Designing a minibinder against arsenate reductase ArsC

A protein surface that mixes charges, greasy patches and exposed backbone poses a chemical problem: a binder must cover the nonpolar parts while compensating the polar groups it takes away from water. The target here, which offered such a surface, was the arsenate reductase ArsC from an Armatimonadota bacterium.

Target sequence: MEDDKRRLLSGLNVRVRILVLCSGNVARSQMLAGFLRQRAPEGVEVYSAGTKPEARLWPPVVEAMREVGVDLSQERPKGIEAVDGLRFDYVISVCDAAKEACPIWPDPETVRLHRSFPDPRSAENGEKAVRAVRDELRKWADELAATLFAASQKPRAPE

Starting binder sequence: QEVDFEEEMEKFLKELAEKRGGSVLVKNKNGKVTAIYSPENKSFAIGFKYNYGKIPKEELEKYKEEVLKLLQ

Computed backbone of the complex, before any changes:
């Protein structure tokens, strides 16, 4: 009984849920979500999705992320419907198209955050571009982890 | 009478960050981030109840006041 109660309560103890959006869910959103998951403590869940999901991750993304210790080989692009029913504390859009296409989020407590990154697939040298975007996303993930992940850990002060 | 909430809050947060010589990070009493503006990263977030679409200008001013109170 005590173990069953503890198990149920641990399943209900998600403190922070984050959704990362881009258009295809094949490059930028997958990279940022990968870096955020790498940094996420217990109680923090990170999802990614696309507003127009494609069929598979862009292979140079999988390779570039492997080089820095993040395995995306089992990740699949998915649409926003894959996260229906989840409540998010933060929804992060990483391209202007995803920001514009993002539906009105039904929970008014959800914080929408935006920072545009170049599409590495549209660059002349996509291999170099994907690594540049990866490194900028990695730096930003450190900042996001420091600011977003600790938000729900502080005890409430009595008033 | 109505304005775009996100556009006006971004403009407000940008001006506020410039006056403070950097960036703005606003958290509510529970530690949840409710506004970010970082000119260095060009990143932007707002998260208030009724934080999308058109809003009466009078209502927008209430959100600006809330940001200023939380930054004190």
């Amino acid at each position: 009984m005590e173990d069953d109660k503890r198990r149920l309560l641990s399943g209900l103890n998600v403190r922070v849920r984050i959704l990362v959006l881009c258009s295809g869910n094949v490059a930028r959103s997958q990279m940022l979500a990968g870096f955020l998951r790498q940094r996420a403590p217990e109680g923090v869940e990170v999802y990614s999705a696309g507003t127009k999901p494609e069929a598979r991750l862009w292979p140079p993304v999988v390779e570039a992320m492997r080089e820095v210790g993040v395995d995306l080989s089992q990740e699949r692009p998915k649409g926003i419907e894959a996260v229906d029913g989840l409540r998010f504390d933060y929804v992060i859009s990483v391209c202007d198209a995803a920001k514009e296409a993002c539906p009105i989020w039904p929970d008014p407590e959800t914080v929408r955050l935006h920072r545009s990154f170049p599409d590495p697939r549209s660059a002349e040298n996509g291999e170099k571009a994907v690594r540049a975007v990866r490194d900028e996303l990695r730096k930003w993930a450190d900042e996001l982890a420091a600011t977003l992940f600790a938000a729900s850990q502080k005890p409430r002060a009595p008033e | 009478q109505e304005v775009d909430f996100e556009e006006e809050m971004e403009k407000f947060l940008k001006e506020l960050a410039e006056k403070r010589g950097g960036s703005v990070l606003v958290k509510n009493k529970n530690g949840k981030v409710t506004a970010i503006y970082s000119p260095e990263n060009k990143s932007f977030a707002i998260g208030f109840k009724y934080n999308y679409g058109k809003i009466p200008k009078e209502e927008l001013e209430k959100y600006k006041e809330e940001v200023l109170k939380l930054l004190q």

All structures and outcomes were computed, with the effect of each change inferred from a predicted interface and nothing measured. Every edit was to the 72-residue binder, and each mutant was built on and compared with the working design, the best so far. The starting binder had no reliably modelled position on the target.

Mutant 1. With G31W and N41D, both in loops, predicted affinity fell. Neither this mutant nor the starting binder docked convincingly, so no contacts could explain the drop.

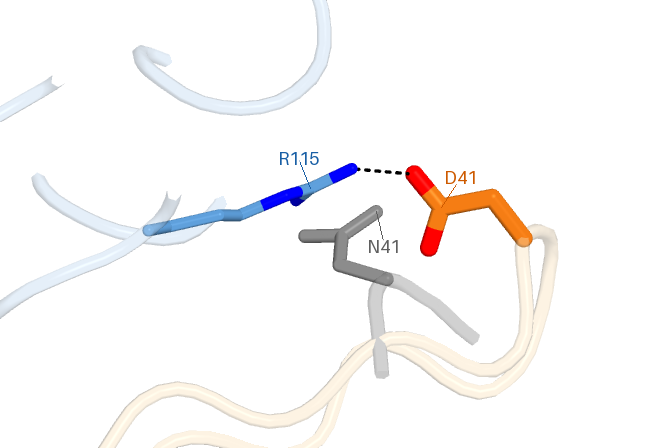
N41D near the target's Arg115, with the old binder laid onto the new pose; old side chains are gray, new ones orange and target residues blue. Dashes in these pictures mark polar contacts in a single prediction; a bond that most other predictions lack is treated as absent in the text.

Mutant 2. The loop edits N30H, G31A and Y52W were predicted to compromise binding. The placement was again uncertain, leaving the cause unknown, and the starting binder remained the working design.

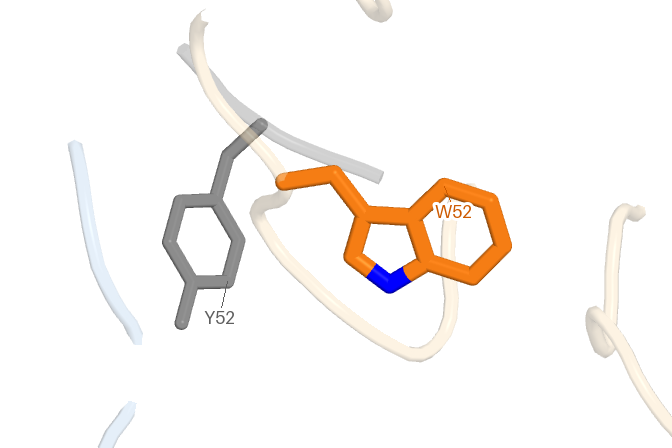
Y52W, with the old binder laid onto the new pose and no target residue near enough to draw.

Mutant 3. For F48Q, K49R and Y52F, the prediction was that binding was up. A defined complex appeared, in which the binder's loop residue Gln48 lay against the target's Ile104 and Trp105, hydrogen-bonded to the Trp105 backbone and paired its own backbone with Thr110. A glutamine amide can satisfy backbone groups that a phenyl ring cannot. The binder's Arg49 and Phe52 made no consistent contact, so Gln48 was the likeliest contributor, though it was not tested alone. All three edits were carried forward.

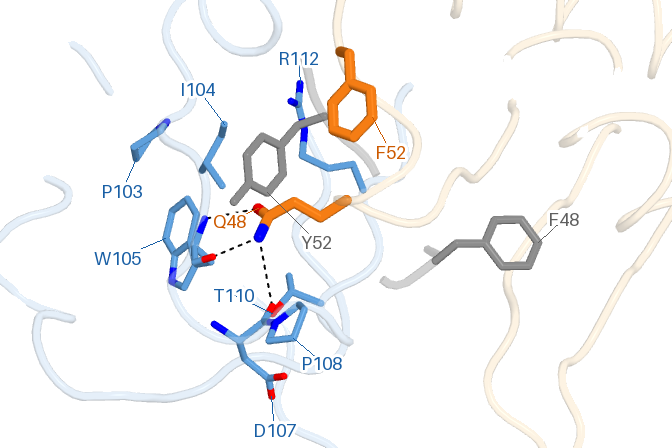
Y52F and F48Q, with the target's Ile104, Trp105, Thr110 and Arg112.

Mutant 4. V33A, F44Y and A45S together gave a probable large impairment. The binder's Val33 had nestled against the target's Tyr90 and Leu148, while in its fourth strand Phe44 had paired with the target's His114 backbone and Ala45 had rested on Leu113. The mutant no longer docked reliably. Shrinking one nonpolar contact and making another polar may have been costly, but the three effects could not be separated.

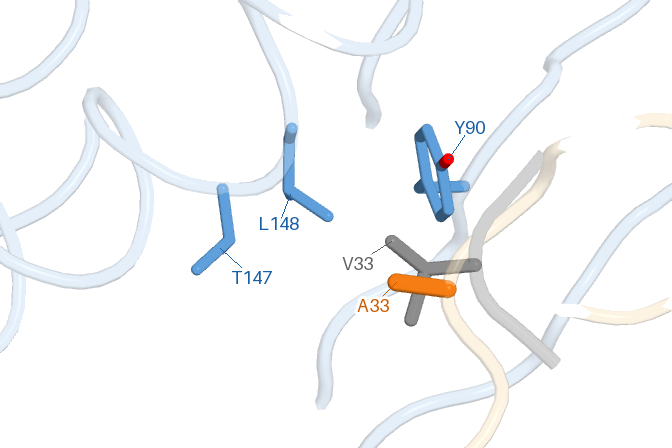
V33A, with the target's Tyr90, Thr147 and Leu148.

Mutant 5. With L25Y and G31P, predicted affinity fell steeply, and no dependable complex remained. Leu25, in the binder's second strand, had leaned on the target's Thr147, and the binder's Gly31 had only grazed Ser152. Tyrosine may have been too bulky, or proline may have forced the loop out of shape.

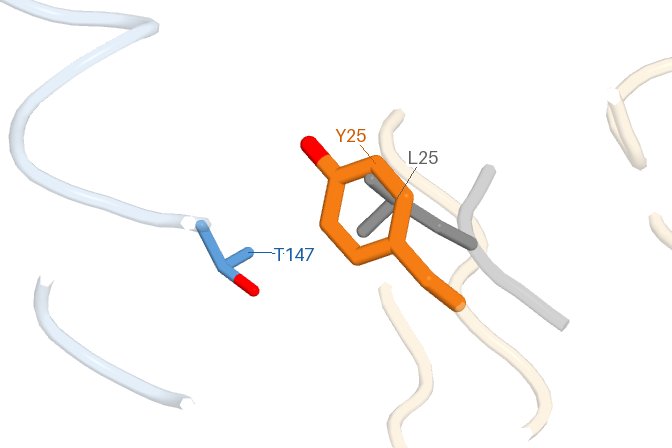
L25Y, with the target's Thr147.

Mutant 6. K27R and F44Y were predicted to improve binding greatly. In the binder's second strand, Lys27 had just brushed the target's Ala150, whereas Arg27 hydrogen-bonded to the Thr147 backbone. The binder's Tyr44 kept the backbone pairing with the target's His114, packed against that residue and gained a hydrogen bond to Lys99. Both edits supplied polar groups that found partners, which plausibly outweighed losses elsewhere, including the salt bridge from the binder's Glu6 to the target's Lys99. Both were kept, and the result suggested that Tyr44 had not been the fault in mutant 4.

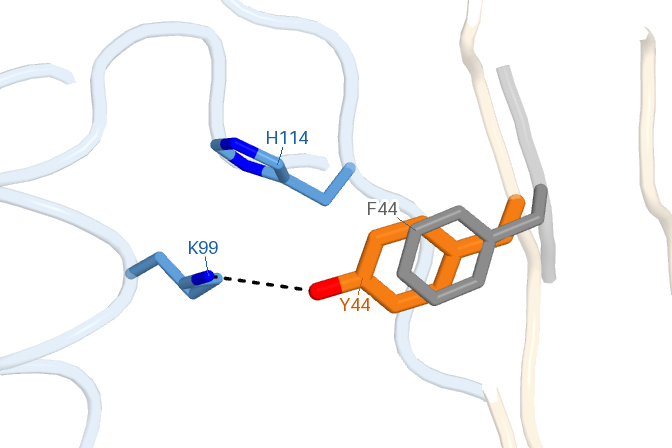
F44Y, with the target's Lys99 and His114.

Mutant 7. For N30R, G31A and V33D, the computed verdict was that binding was far down, with no reliable docking. The binder's Asn30 and Gly31 had scarcely met the target, but its Val33 had sat against the target's Tyr90, Thr147 and Leu148. Burying a carboxylate in such a nonpolar spot is expensive, making Asp33 the leading suspect.

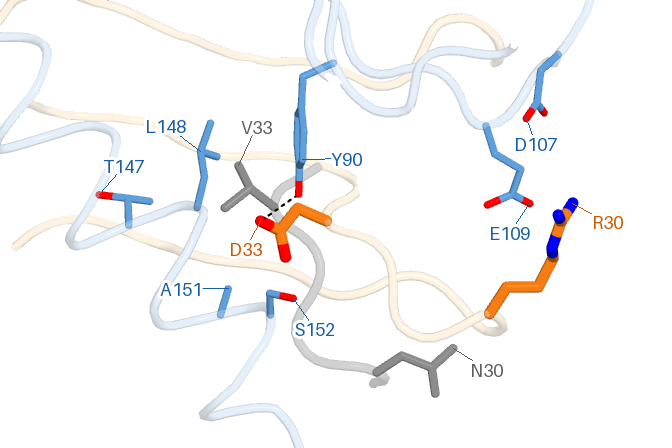
V33D and N30R, with target residues including Tyr90, Thr147, Leu148 and Ser152.

Mutant 8. K32R with Q48Y was a probable large impairment. Like the lysine before it, the binder's Arg32 formed a salt bridge with the target's Asp89; it added another with Glu109 but came near the positive Arg156. The binder's Tyr48 made none of glutamine's hydrogen bonds to the target's Trp105, Asp107 and Thr110. The binder shifted and lost its backbone pairing with the target's Arg112 and His114, which an extra salt bridge apparently could not offset.

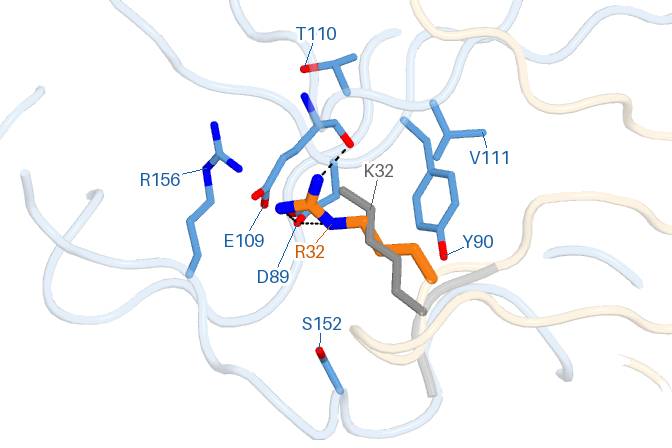
K32R, with target residues including Asp89, Tyr90, Glu109 and Arg156.

Mutant 9. With G31T, G47L and Q48M, predicted affinity fell sharply, and the placement became uncertain. Methionine is about as long as glutamine but lacks the amide for bonding to the target's backbone. Leucine also added bulk where the binder's Gly47 had skimmed the target's Thr110 and Val111. Either edit, or the one at the lightly contacting Gly31, could have contributed.

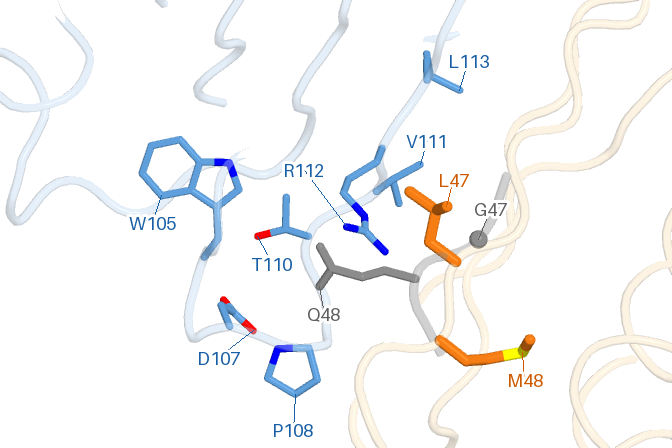
Q48M and G47L, with target residues including Trp105, Asp107, Thr110 and Val111.

Mutant 10. K32F, K42P and A45K were predicted to compromise binding severely. No convincing complex formed. On the binder, Phe32 could not replace lysine's salt bridge to the target's Asp89, Pro42 removed a backbone NH from the fourth strand, and Lys45 put a long, charged chain where alanine had met the target's Leu113. Each was a plausible cause.

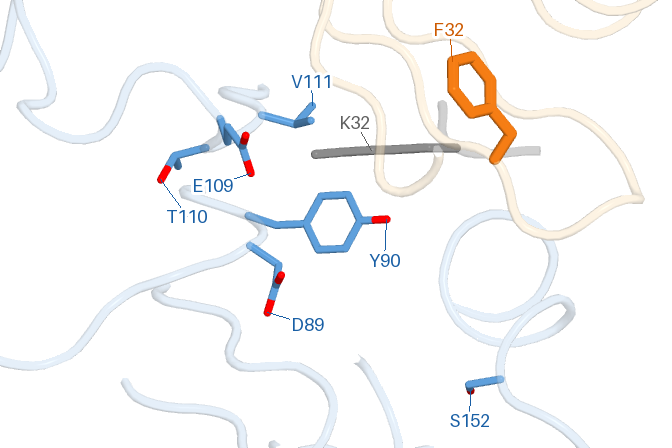
K32F, with target residues including Asp89, Tyr90 and Glu109.

Mutant 11. For K42E, Y44H and A45E, all in the fourth strand, the prediction was that binding was far down. Docking was again unreliable. Histidine may have been too short to reach the target's Lys99, and glutamate was the third polar replacement for the binder's Ala45 to appear in a mutant that lost its footing.

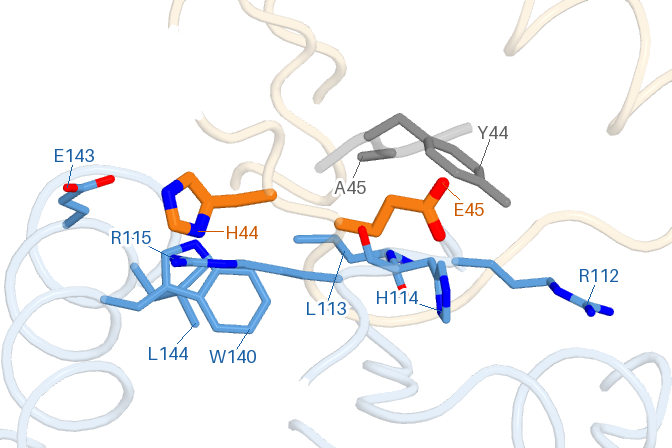
Y44H and A45E laid onto the earlier design's pose, with target residues including Leu113, His114 and Trp140.

Mutant 12. K32R, Q48G and F52E amounted to a probable impairment. The binder's Arg32 kept the bridge to the target's Asp89 but again approached Arg156. Its Gly48 gave up glutamine's hydrogen bonds, and its Glu52 lost the phenyl ring's packing on the target's Ile104 and Arg112. The complex survived, so Gln48 was not indispensable for docking, though the thinner interface probably explained the decline.

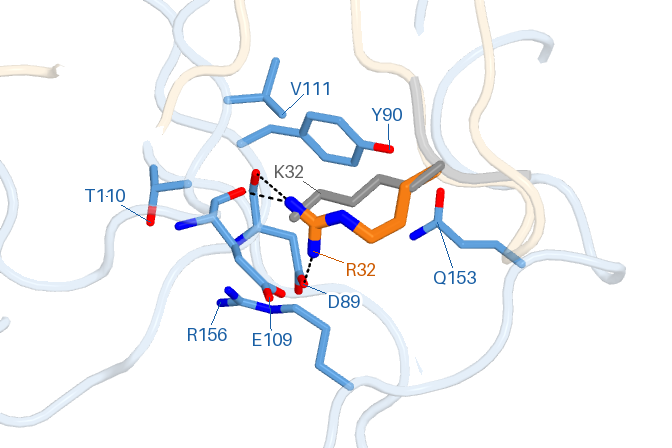
K32R, with target residues including Asp89, Glu109, Gln153 and Arg156.

Mutant 13. With Y44F, I46V and F52Y, predicted affinity fell. The binder's Phe44 and Val46 kept their backbone bonds to the target's His114 and Arg112. Without the hydroxyl, however, position 44 lost its bond to the target's Lys99, along with its packing on His114, and the binder's Tyr52 only brushed the target's Ile104. Strand pairing alone was seemingly not enough to maintain the fit.

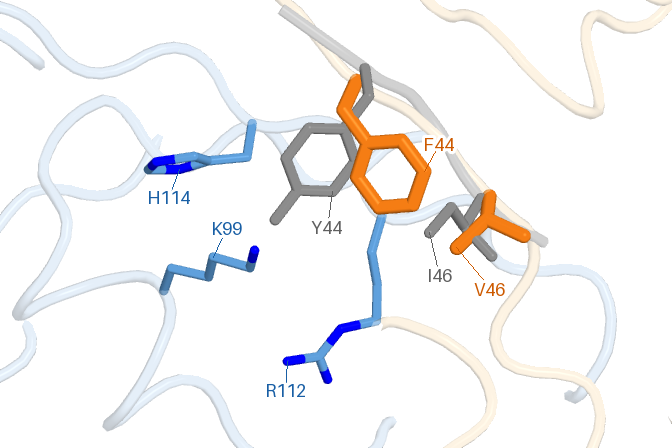
Y44F and I46V, with the target's Lys99, Arg112 and His114.

Mutant 14. I46R and F52Y were predicted to compromise binding badly, and they left no reliable complex. The binder's Ile46 had paired with the backbone of the target's Arg112, so an arginine there may have met charge repulsion. Since Tyr52 had still allowed docking in mutant 13, Arg46 was the stronger suspect.

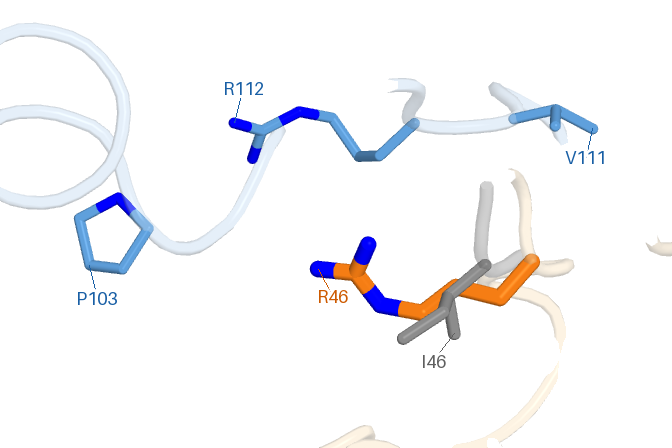
I46R, with the target's Pro103, Val111 and Arg112.

Mutant 15. For S38D, I46L and G47P, the computed verdict was that binding was up. The binder's Leu46 preserved the pairing with the target's Arg112, and its Pro47 lightly touched the stretch from Pro108 to Val111. Proline may have steadied the neighbouring binder loop, where Gln48 gained a backbone bond to the target's Pro108 and Arg49 a salt bridge to Glu109. The binder's Glu6 also regained its bridge to the target's Lys99. Against this, its Lys32 lost the bridge to Asp89, its Phe52 left Ile104, and its previously uninvolved position 38 now held an acid near the target's Glu143. All three edits were carried forward, though each need not have helped.

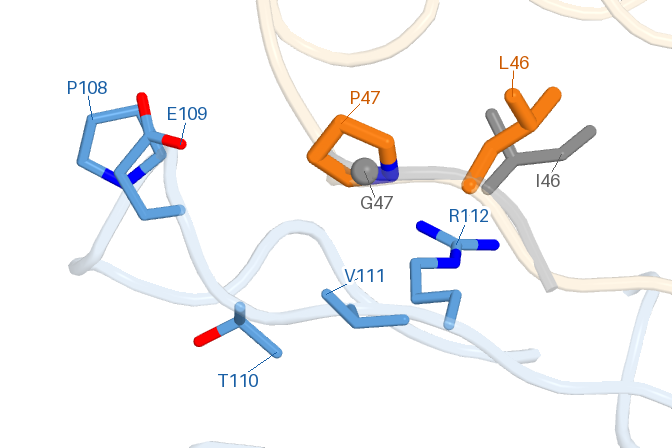
I46L and G47P, with the target's Pro108 through Arg112.

Mutant 16. S23K with K42E was a probable wash. The binder's Lys23 just reached the target's Thr147, where serine had made no lasting contact, and position 42 only grazed the target's His114 and Arg115 with either charge. The working design was unchanged, and K42E looked an unlikely culprit for mutant 11.

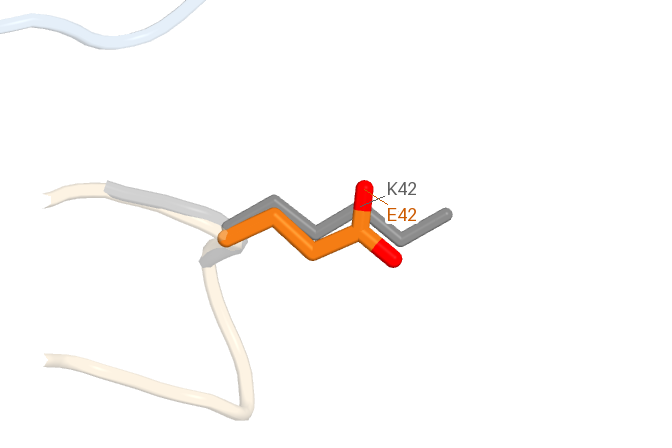
K42E, with no target residue near enough to draw.

Mutant 17. With S23K, E40K and S43A, predicted affinity stayed level, and the edits were not kept. The binder's Lys23 again brushed the target's Thr147, and position 40 stayed out of steady contact. Its Ala43 rested on the target's Arg115 as serine had, suggesting that the hydroxyl was dispensable.

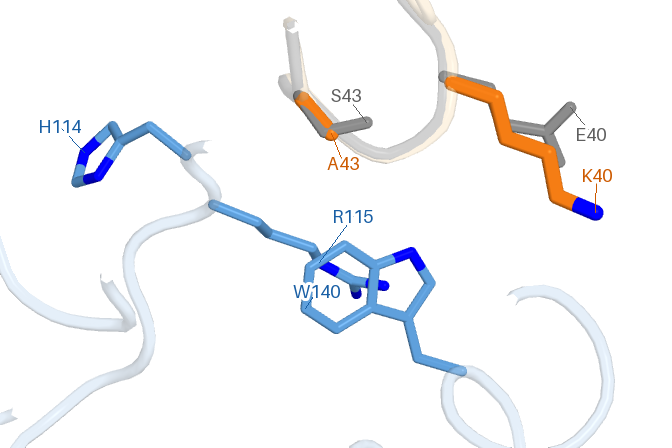
S43A and E40K, with the target's His114, Arg115 and Trp140.

Mutant 18. E40K, K42E and S43A were expected to leave binding untouched. The binder's Lys40 came near the target's Glu143 without forming a salt bridge, and positions 42 and 43 kept their contacts. Charges at the rim probably stayed too well solvated to matter, and the working design stood.

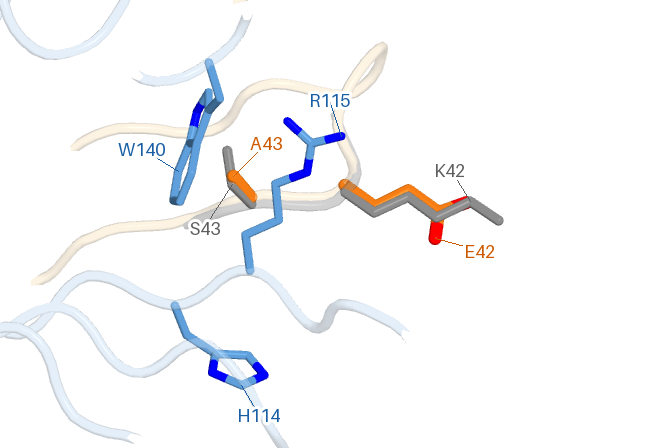
S43A and K42E, with the target's His114, Arg115 and Trp140.

Mutant 19. For K42W, S43N and Q48A, the prediction was that binding was far down. The binder's Trp42 gained nothing over lysine, and its Asn43 traded packing on the target's Arg115 for packing and a hydrogen bond with Trp140. Its Ala48 kept a backbone bond to the target's Thr110 but lost the contacts with Ile104, Trp105, Asp107 and Pro108. That loss probably mattered, but glycine had accompanied a milder drop in mutant 12, so other changes may have added to it, including a lost bond from the binder's Asn41 to the target's Arg115.

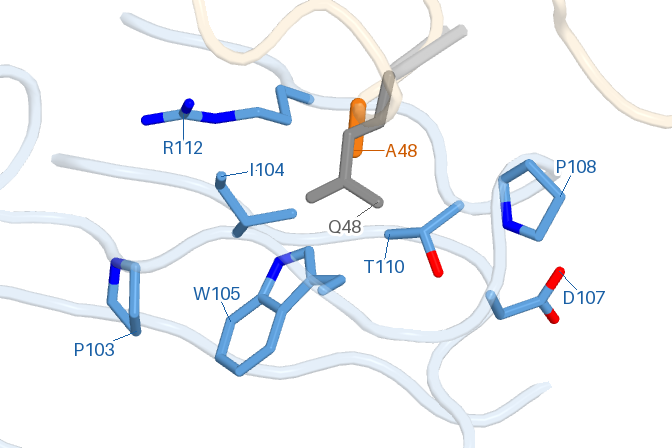
Q48A, with target residues including Ile104, Trp105, Asp107 and Thr110.

The best design overall was mutant 15, carrying K27R, S38D, F44Y, I46L, G47P, F48Q, K49R and Y52F. Its interface was modelled with confidence, and it was predicted to bind far better than the start.

Final binder sequence: QEVDFEEEMEKFLKELAEKRGGSVLVRNKNGKVTAIYDPENKSYALPQRYNFGKIPKEELEKYKEEVLKLLQ

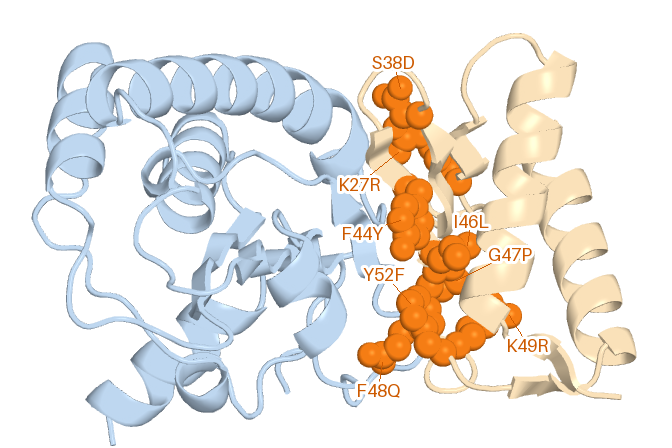
The whole final complex, with the target pale blue, the binder pale orange and side chains that differed from the start as orange spheres.

The predictions favored a binder strand paired with the target's Arg112 and His114 backbone, anchored by side chains at either end. On the binder, they favored glutamine at 48 for the target's backbone around Trp105 and Asp107, tyrosine at 44 for Lys99, and arginine at 27 for the Thr147 backbone. Nonpolar binder residues suited the remaining contacts: valine at 33 against the target's Tyr90 and Leu148, leucine at 25 against Thr147, alanine at 45 against Leu113, leucine at 46 and phenylalanine at 52 by Arg112, and proline at 47. Lys32 and Arg49 suited the target's acidic Asp89 and Glu109, while binder positions 23, 40 and 42 tolerated changes of charge.

The predictions disfavored replacing Gln48, losing the Tyr44 hydroxyl, shrinking or charging Val33, putting polar groups at 45 or arginine at 46, and altering Gly31. Because every mutant combined several edits, these were patterns across mutants, and no single edit's effect was established.